# An antibody Fv against S100-B

The target is protein S100-B from Lates: MTDLETSMATIIAVFQKYSEREGDKHKLKKSELKDLLNDELPELMAHVKDQATLDSLMESLDTDGDAECDFQEFMTFISMVTVCCHEFFEHEDE

The starting antibody Fv is: VH: QVQLVQSGAEVKKPGASVKVSCKASGYNFLTAKINWVRQAPGQGLEWMGWIFANIDHANYAQKVQGRVTMTADTSTSTAYMDLRSLRSDDTAVYYCAREDLLGYFTGLYGMDVWGQGTTVTVSS VL: DIVMTQTPLSLSVTPGQPASISCKSSQSLLDSDGKNDLYWYLQKPGQPPQLLIYEASNRASGVPDRFSGSGSGTDFTLKISRVEAEDVGIYYCMQDKFFPATFGQGTKVEIK

Predicted complex (target, then binder):
């Protein structure tokens, strides 16, 4: 078994932990997304200091405007954050 | 060979608890959910919930919420379903079933492997 | 909860003849990716269920090509082109789009 395959399964399972509470299992409602961000990404959320930034983040996760976040939108967000973290590491080598 | 092997039949009185085990072998226990499905005598299938061992998290059907706990032991690749406050209408065969989260790559979809079933009889 | 309604509830078939089972859901199972979260399971006598069809129309590994699934949205059909003795059992449809997952009441297929 590989760390990357296990990590991919874990990301999928974390999404489903919140999306599979009621209704459509493939979408995160606004409240479910907020719970996910606060409970699974507490360090990220601790650095979100103002409401305008939080509103912008939530809006970016709902690209089709239906107040729900699908897995593709969620993964786009995860990718963006991961890249930012990786680029920070590279800057420390300077 | 991929297998799910369940614990043996149980006879219980109303108000008691039962814990059914489901031992997995032949696949990566950490990349799949274990679903629990029950079937009352002469009745259809009823989905109860799932557990994903790697995050030690379970989602439960509302009908059994509050009376069930699903757990997993990654060191033994074994899932457990603990049903409490048993009633006569909990008499059923209880199945565990694998659902691979990486099915697109593995070609495995839905509940593709099932345990043999565990008969639980609750009699007053 | 999403209600899955199967018809008929019982089907008696002469060997070698076709069989058809209908499954209707109370809400559309068509997801935004164009797939239907509809599954078919067969439970042979004395056995656990086994997966036959996933995403409405795809046969699971090892399932003979005489089994086919079709339909979209709320209306789905499982067809057996030529029923064999080994096909006896209870067929269930299941939806997996909405929490909680729900099964149809089952269709018992017998040989006459």
């Amino acid at each position: 078994m590989t760390d990357l395959e296990t990590s991919m399964a874990t990301i999928i399972a974390v999404f489903q932990k919140y999306s599979e509470r009621e209704g459509d299992k493939h979408k995160l409602k606004k409240s479910e997304l907020k719970d996910l961000l606060n409970d699974e990404l507490p360090e990220l959320m601790a650095h979100v200091k103002d409401q305008a930034t939080l509103d912008s983040l939530m809006e970016s996760l709902d690209t089709d405007g239906d107040a729900e976040c699908d897995f593709q939108e969620f993964m786009t967000f995860i990718s963006m954050v991961t890249v930012c973290c990786h680029e920070f590491f590279e800057h420390e080598d300077e | 060979q991929v297998q799910l092997v369940q614990s043996g039949a149980e006879v219980k009185k109303p108000g008691a608890s039962v814990k059914v085990s489901c031992k997995a072998s032949g696949y990566n226990f950490l990349t799949a959910k274990i679903n629990w499905v029950r079937q009352a005598p002469g009745q259809g299938l009823e989905w109860m919930g799932w557990i994903f061992a790697n995050i030690d998290h379970a989602n439960y059907a509302q009908k059994v919420q509050g009376r069930v706990t699903m757990t997993a032991d990654t060191s033994t690749s074994t899932a457990y379903m603990d049903l409490r406050s048993l009633r006569s209408d909990d008499t059923a065969v209880y199945y565990c079933a694998r659902e691979d989260l990486l099915g697109y790559f593995t070609g495995l979809y839905g509940m593709d492997v099932w345990g043999q079933g565990t008969t639980v009889t609750v009699s007053s | 909860d999403i209600v899955m309604t199967q018809t008929p509830l019982s089907l008696s078939v002469t060997p070698g003849q076709p069989a058809s089972i209908s499954c209707k859901s109370s809400q559309s199972l068509l997801d935004s990716d164009g797939k239907n979260d509809l599954y078919w399971y067969l439970q042979k006598p004395g056995q656990p269920p086994q997966l036959l069809i996933y995403e409405a129309s795809n046969r699971a590994s090892g399932v003979p090509d005489r089994f086919s699934g079709s339909g979209s949205g709320t209306d789905f059909t499982l067809k057996i082109s030529r029923v064999e003795a080994e096909d006896v059992g209870i067929y269930y449809c299941m939806q997996d789009k909405f929490f909680p997952a729900t099964f149809g009441q089952g269709t018992k297929v017998e040989i006459k």

The heavy chain lies along a target helix spanning E5 to E20, while the light chain meets the following loop around G23 to K27. Numbering runs sequentially along each chain, not by an antibody scheme. All structures and binding outcomes here come from a model; none is measured.

## The helix and its adjoining loop

The first variant combines heavy-chain K to F at position 33, heavy-chain L to A at position 108 and light-chain K to L at position 97. Predicted affinity is higher, and this becomes the current lead. Heavy-chain 33 gives up a hydrogen bond to target Q16 and a salt bridge to E20, while 108 makes no lasting contact either way. Light-chain 97 trades a salt bridge with target D24 for packing, keeping its backbone hydrogen bond to K25. Those salt bridges may barely repay the cost of shedding water, but no mutation can be credited individually.

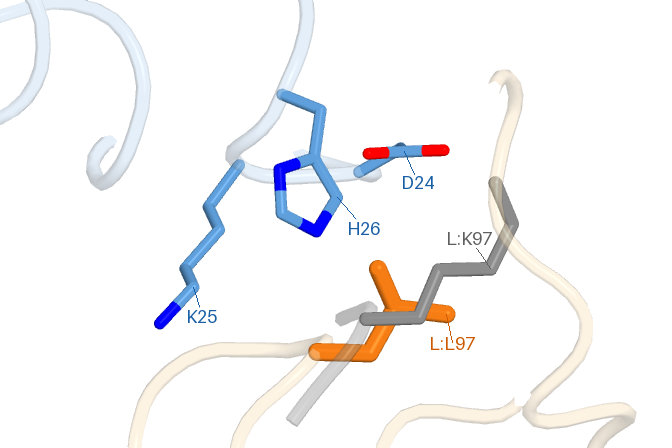
Light-chain K to L at position 97 beside target D24, K25 and H26, with the old side chain gray, the new orange and the target blue. Throughout, dashed lines are the polar contacts of just the one model drawn; only those that persist from model to model count as bonds in the text.

Heavy-chain N to R at position 28 comes out behind in the prediction. Arginine still touches target M1, replacing a hydrogen bond to T6 with one to T2 and a salt bridge to E5. Immobilizing a long side chain at this edge may cost more than it returns.

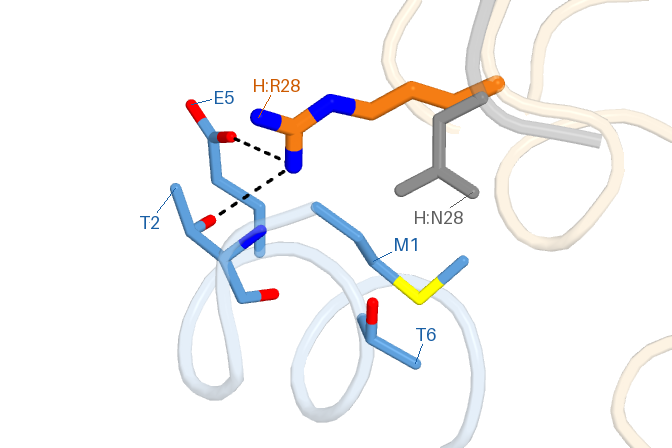
Heavy-chain N to R at position 28, with target M1, T2, E5 and T6.

With heavy-chain N to S at position 54, heavy-chain L to H at position 101 and light-chain D to N at position 37, the modelled interface deteriorates. Heavy-chain S54 loses the hydrogen bond to target A9's backbone, while light-chain N37 preserves the one to H26. Heavy-chain H101 extends its contact from target A9 to I12 and A13, but a polar ring may suit that nonpolar patch poorly.

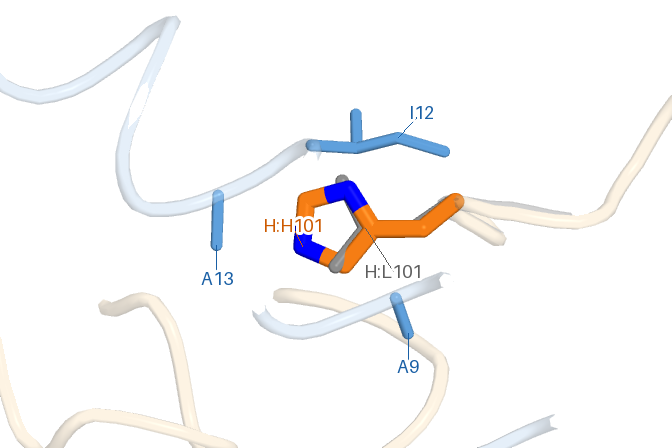
Heavy-chain L to H at position 101, with target A9, I12 and A13.

Another variant makes heavy-chain I to D at position 55, heavy-chain F to Y at position 105 and light-chain S to T at position 32. The predicted effect is negative. Heavy-chain 55 lets go of target A13, V14 and K17, plausibly because a carboxylate prefers water to this largely nonpolar surface. Heavy-chain Y105 only grazes target M8, and light-chain T32 loses a backbone hydrogen bond to D24 and most contact with K27.

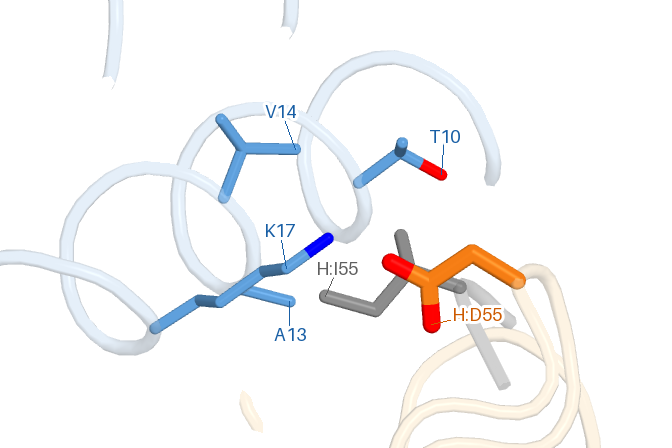
Heavy-chain I to D at position 55, with target T10, A13, V14 and K17.

## The two ends of the helix

Heavy-chain H to Y at position 57 with F to L at position 105 is superior by the score and becomes the current lead. Tyrosine stays against target K17 but lacks histidine's hydrogen bond to E20, and leucine only brushes target M8, where phenylalanine packed. Heavy-chain F52 meanwhile shifts from target Q16 to A9 and T10, and heavy-chain F33 reaches Q16. The contacts offer no clear explanation for the gain.

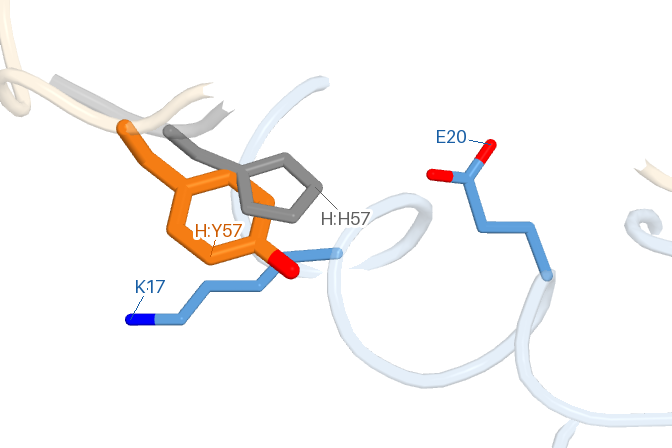
Heavy-chain H to Y at position 57, with target K17 and E20.

Pairing heavy-chain L to S at position 30 with light-chain F to I at position 99 gives lower predicted affinity. Serine scarcely reaches target T6, where leucine rested, while isoleucine maintains contact with E20. Both side chains shrink, so either could leave less surface buried.

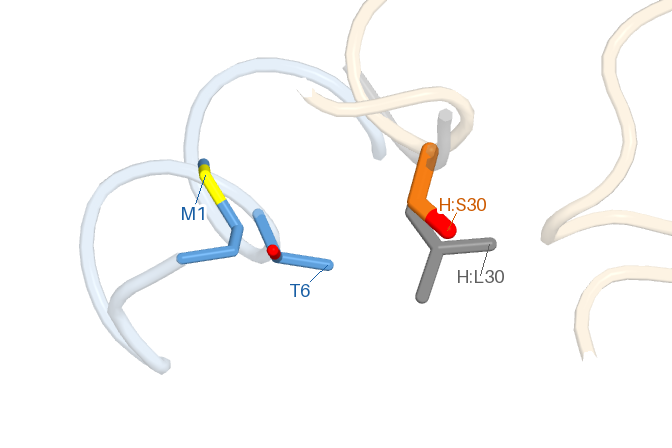
Heavy-chain L to S at position 30, with target M1 and T6.

## The edges of the site

Light-chain S to I at position 32 leaves predicted affinity essentially unchanged, so the current lead stays. The residue keeps contact with target K27 and adds D70, but loses its backbone hydrogen bond to D24, perhaps an even trade.

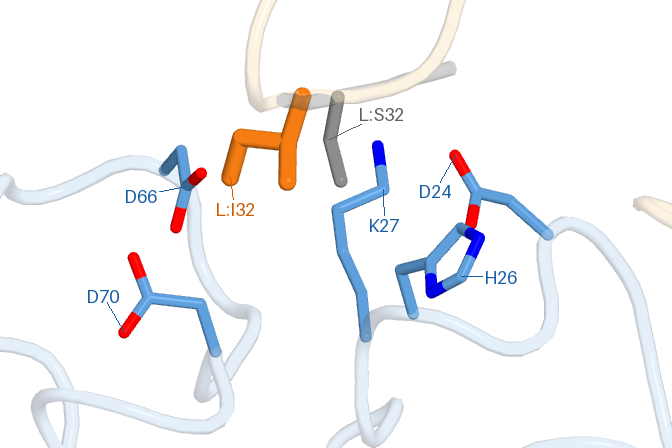
Light-chain S to I at position 32, with target D24, H26, K27, D66 and D70.

For heavy-chain N to H at position 54, the predicted effect is neutral. Packing against target T6 and T10 replaces a hydrogen bond to T10, apparently compensating for it.

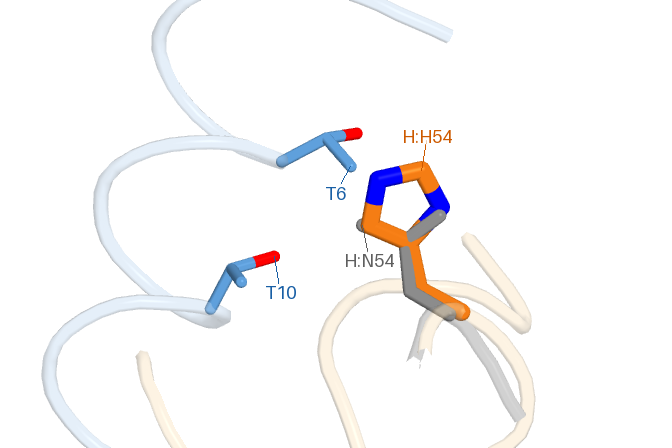
Heavy-chain N to H at position 54, with target T6 and T10.

Heavy-chain L to F at position 30 comes out level in the prediction. Its contact moves from target T6 to M1, suggesting that a large nonpolar side chain can serve against either.

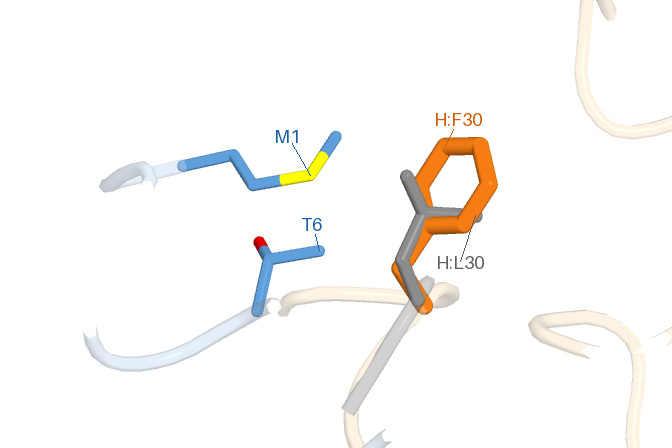
Heavy-chain L to F at position 30, with target M1 and T6.

## Around target E20 and K25

With heavy-chain W to H at position 50, the modelled interface improves, making this the current lead. Histidine keeps tryptophan's hydrogen bond to target E20 without its packing, and heavy-chain Y57 now both packs against and hydrogen-bonds to E20. The smaller ring probably lets the glutamate settle among polar partners.

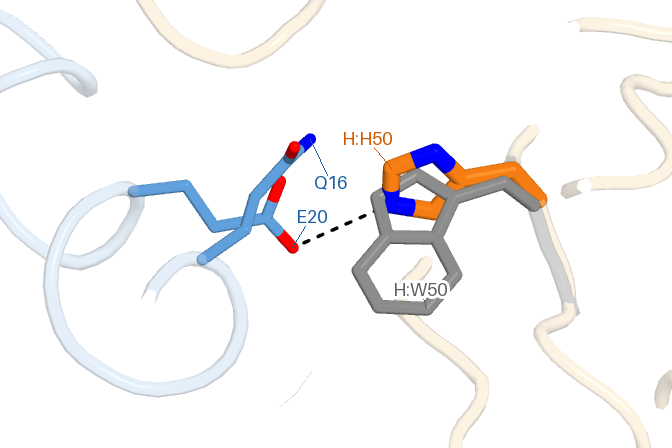
Heavy-chain W to H at position 50, with target Q16 and E20.

Light-chain D to E at position 37 with L to Y at position 97 is about equal by the score. Light-chain E37 touches target H26 but loses the hydrogen bond. Light-chain Y97 adds a hydrogen bond to target D24 and packing with H26, while light-chain S32 disengages. The gains and losses may cancel.

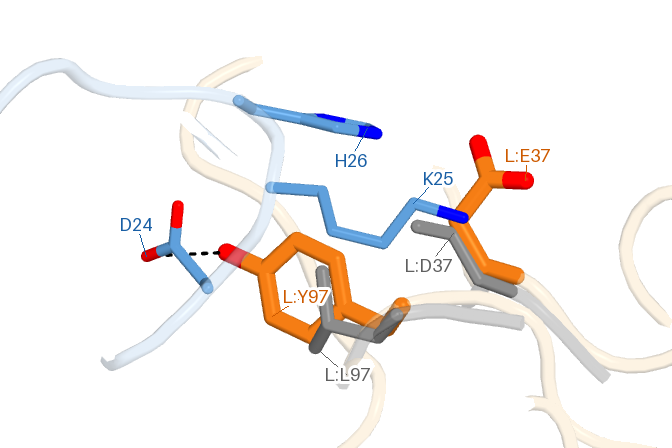
Light-chain L to Y at position 97 and D to E at position 37, with target D24, K25 and H26.

Heavy-chain Y to M at position 57 is inferior by the score. Methionine touches target A13 and K17 but abandons E20, and heavy-chain I55 loses its hold on A13 and V14. Tyrosine's ring and hydroxyl seem better suited to spanning target K17 and E20.

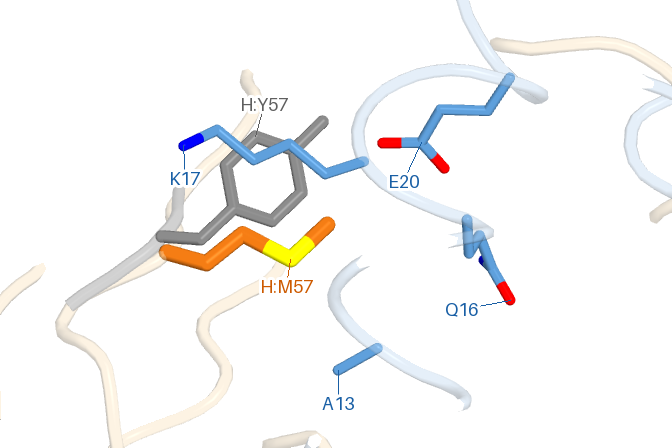
Heavy-chain Y to M at position 57, with target A13, Q16, K17 and E20.

Light-chain D to N at position 33 with D to L at position 96 leaves the modelled interface about as good. Light-chain 33 loses only a glancing contact with target H26. Light-chain L96 keeps the backbone hydrogen bond to target K25 but forfeits the salt bridge; heavy-chain E99 forms one instead, possibly covering the loss.

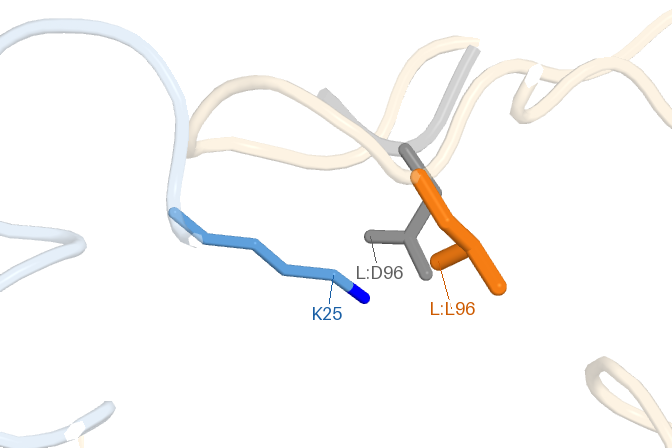
Light-chain D to L at position 96, with target K25.

## Along the helix and into the loop

Three heavy-chain mutations come together: Y to R at position 57, N to M at position 59 and L to W at position 102. Predicted affinity is far lower. Heavy-chain Y57 and N59 had hydrogen-bonded to target E20, and L102 had fitted against E5, M8 and A9. The variant yields no reliable binding arrangement, so lost hydrogen bonds and crowding by tryptophan are only conjectures.

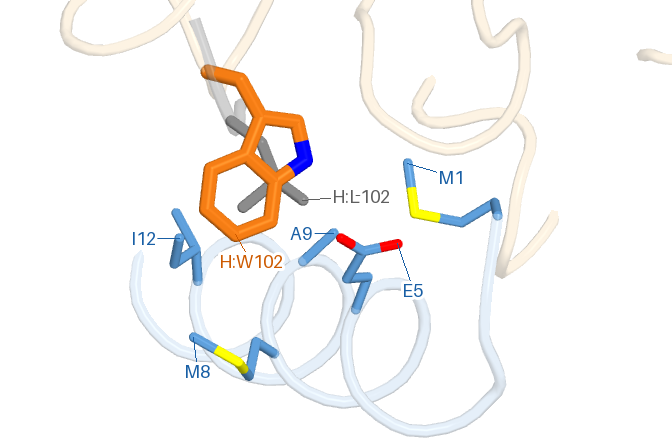
Heavy-chain L to W at position 102, with target M1, E5, M8, A9 and I12.

Heavy-chain A to S at position 32, Y to H at position 57 and L to F at position 105 together come out behind in the prediction. Heavy-chain 32 stays clear of the target, F105 regains packing with target M8, and H57 keeps K17 but loses E20. Losing E20 may matter, as with methionine, though it is not isolated here.

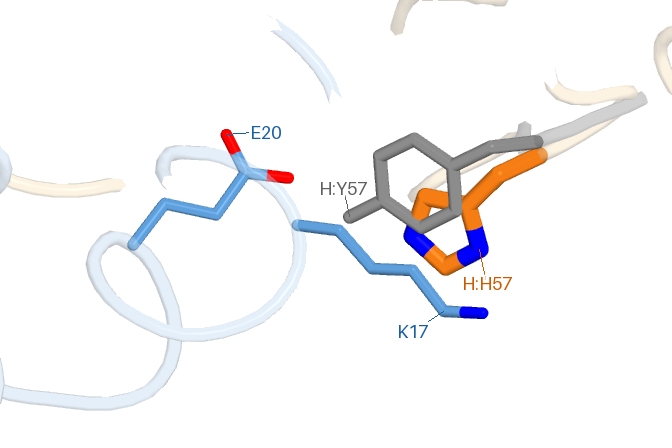
Heavy-chain Y to H at position 57, with target K17 and E20.

Light-chain F to R at position 98 has no appreciable predicted effect. Arginine keeps contact with target G23 but loses D24, forming no salt bridge despite their opposite charges.

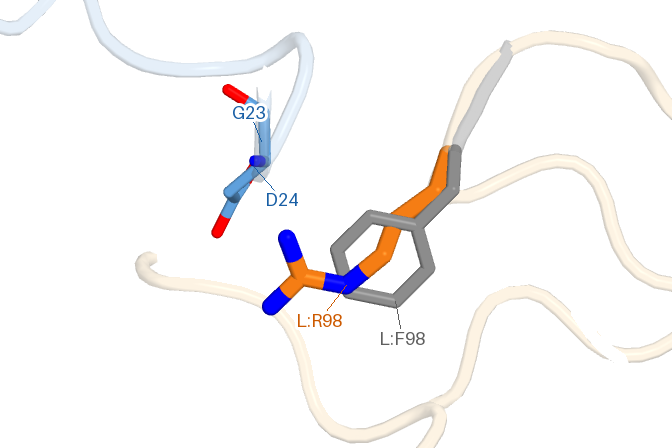
Light-chain F to R at position 98, with target G23 and D24.

## The complete interface

The best design overall carries heavy-chain F33, H50, Y57, L105 and A108, plus light-chain L97. It comes out far ahead of the start in the prediction, with a confidently modelled interface.

Its sequences are: VH: QVQLVQSGAEVKKPGASVKVSCKASGYNFLTAFINWVRQAPGQGLEWMGHIFANIDYANYAQKVQGRVTMTADTSTSTAYMDLRSLRSDDTAVYYCAREDLLGYLTGAYGMDVWGQGTTVTVSS VL: DIVMTQTPLSLSVTPGQPASISCKSSQSLLDSDGKNDLYWYLQKPGQPPQLLIYEASNRASGVPDRFSGSGSGTDFTLKISRVEAEDVGIYYCMQDLFFPATFGQGTKVEIK

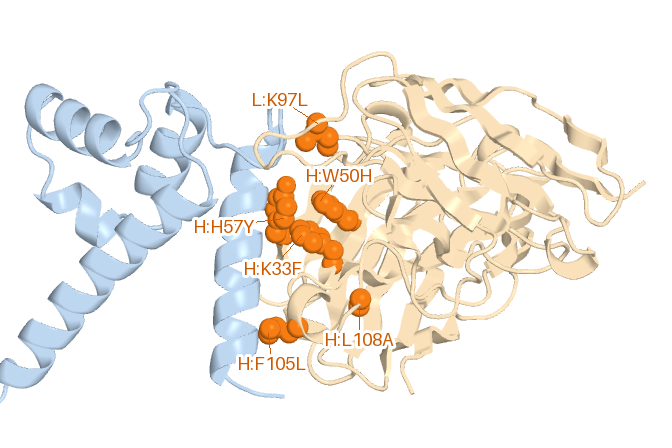
The whole final complex, with the target pale blue, the binder pale orange and side chains that differ from the start as orange spheres.

Along the target helix from E5 to V14, the predictions favor nonpolar packing, supplied by heavy-chain L30, F52, I55, L101 and L102. Around target E20, they favor hydrogen-bond donors: a compact histidine at heavy-chain 50 and a tyrosine at 57 that also lies against K17, alongside the original N59. Heavy-chain F33 covers target Q16.

At the target loop, light-chain 96 and 97 hold K25 through backbone hydrogen bonds, while light-chain D31 and D37 engage H26. Side chains are more negotiable here, with neutral predicted effects in several variants.

The predictions argue against arginine at heavy-chain 28 and methionine at 57. Less certainly, because the mutations came in combination, they disfavor small or polar replacements at heavy-chain 30, 55 and 101, and changing 57, 59 and 102 together. Close packing and well-placed hydrogen bonds appear to count for more than added salt bridges.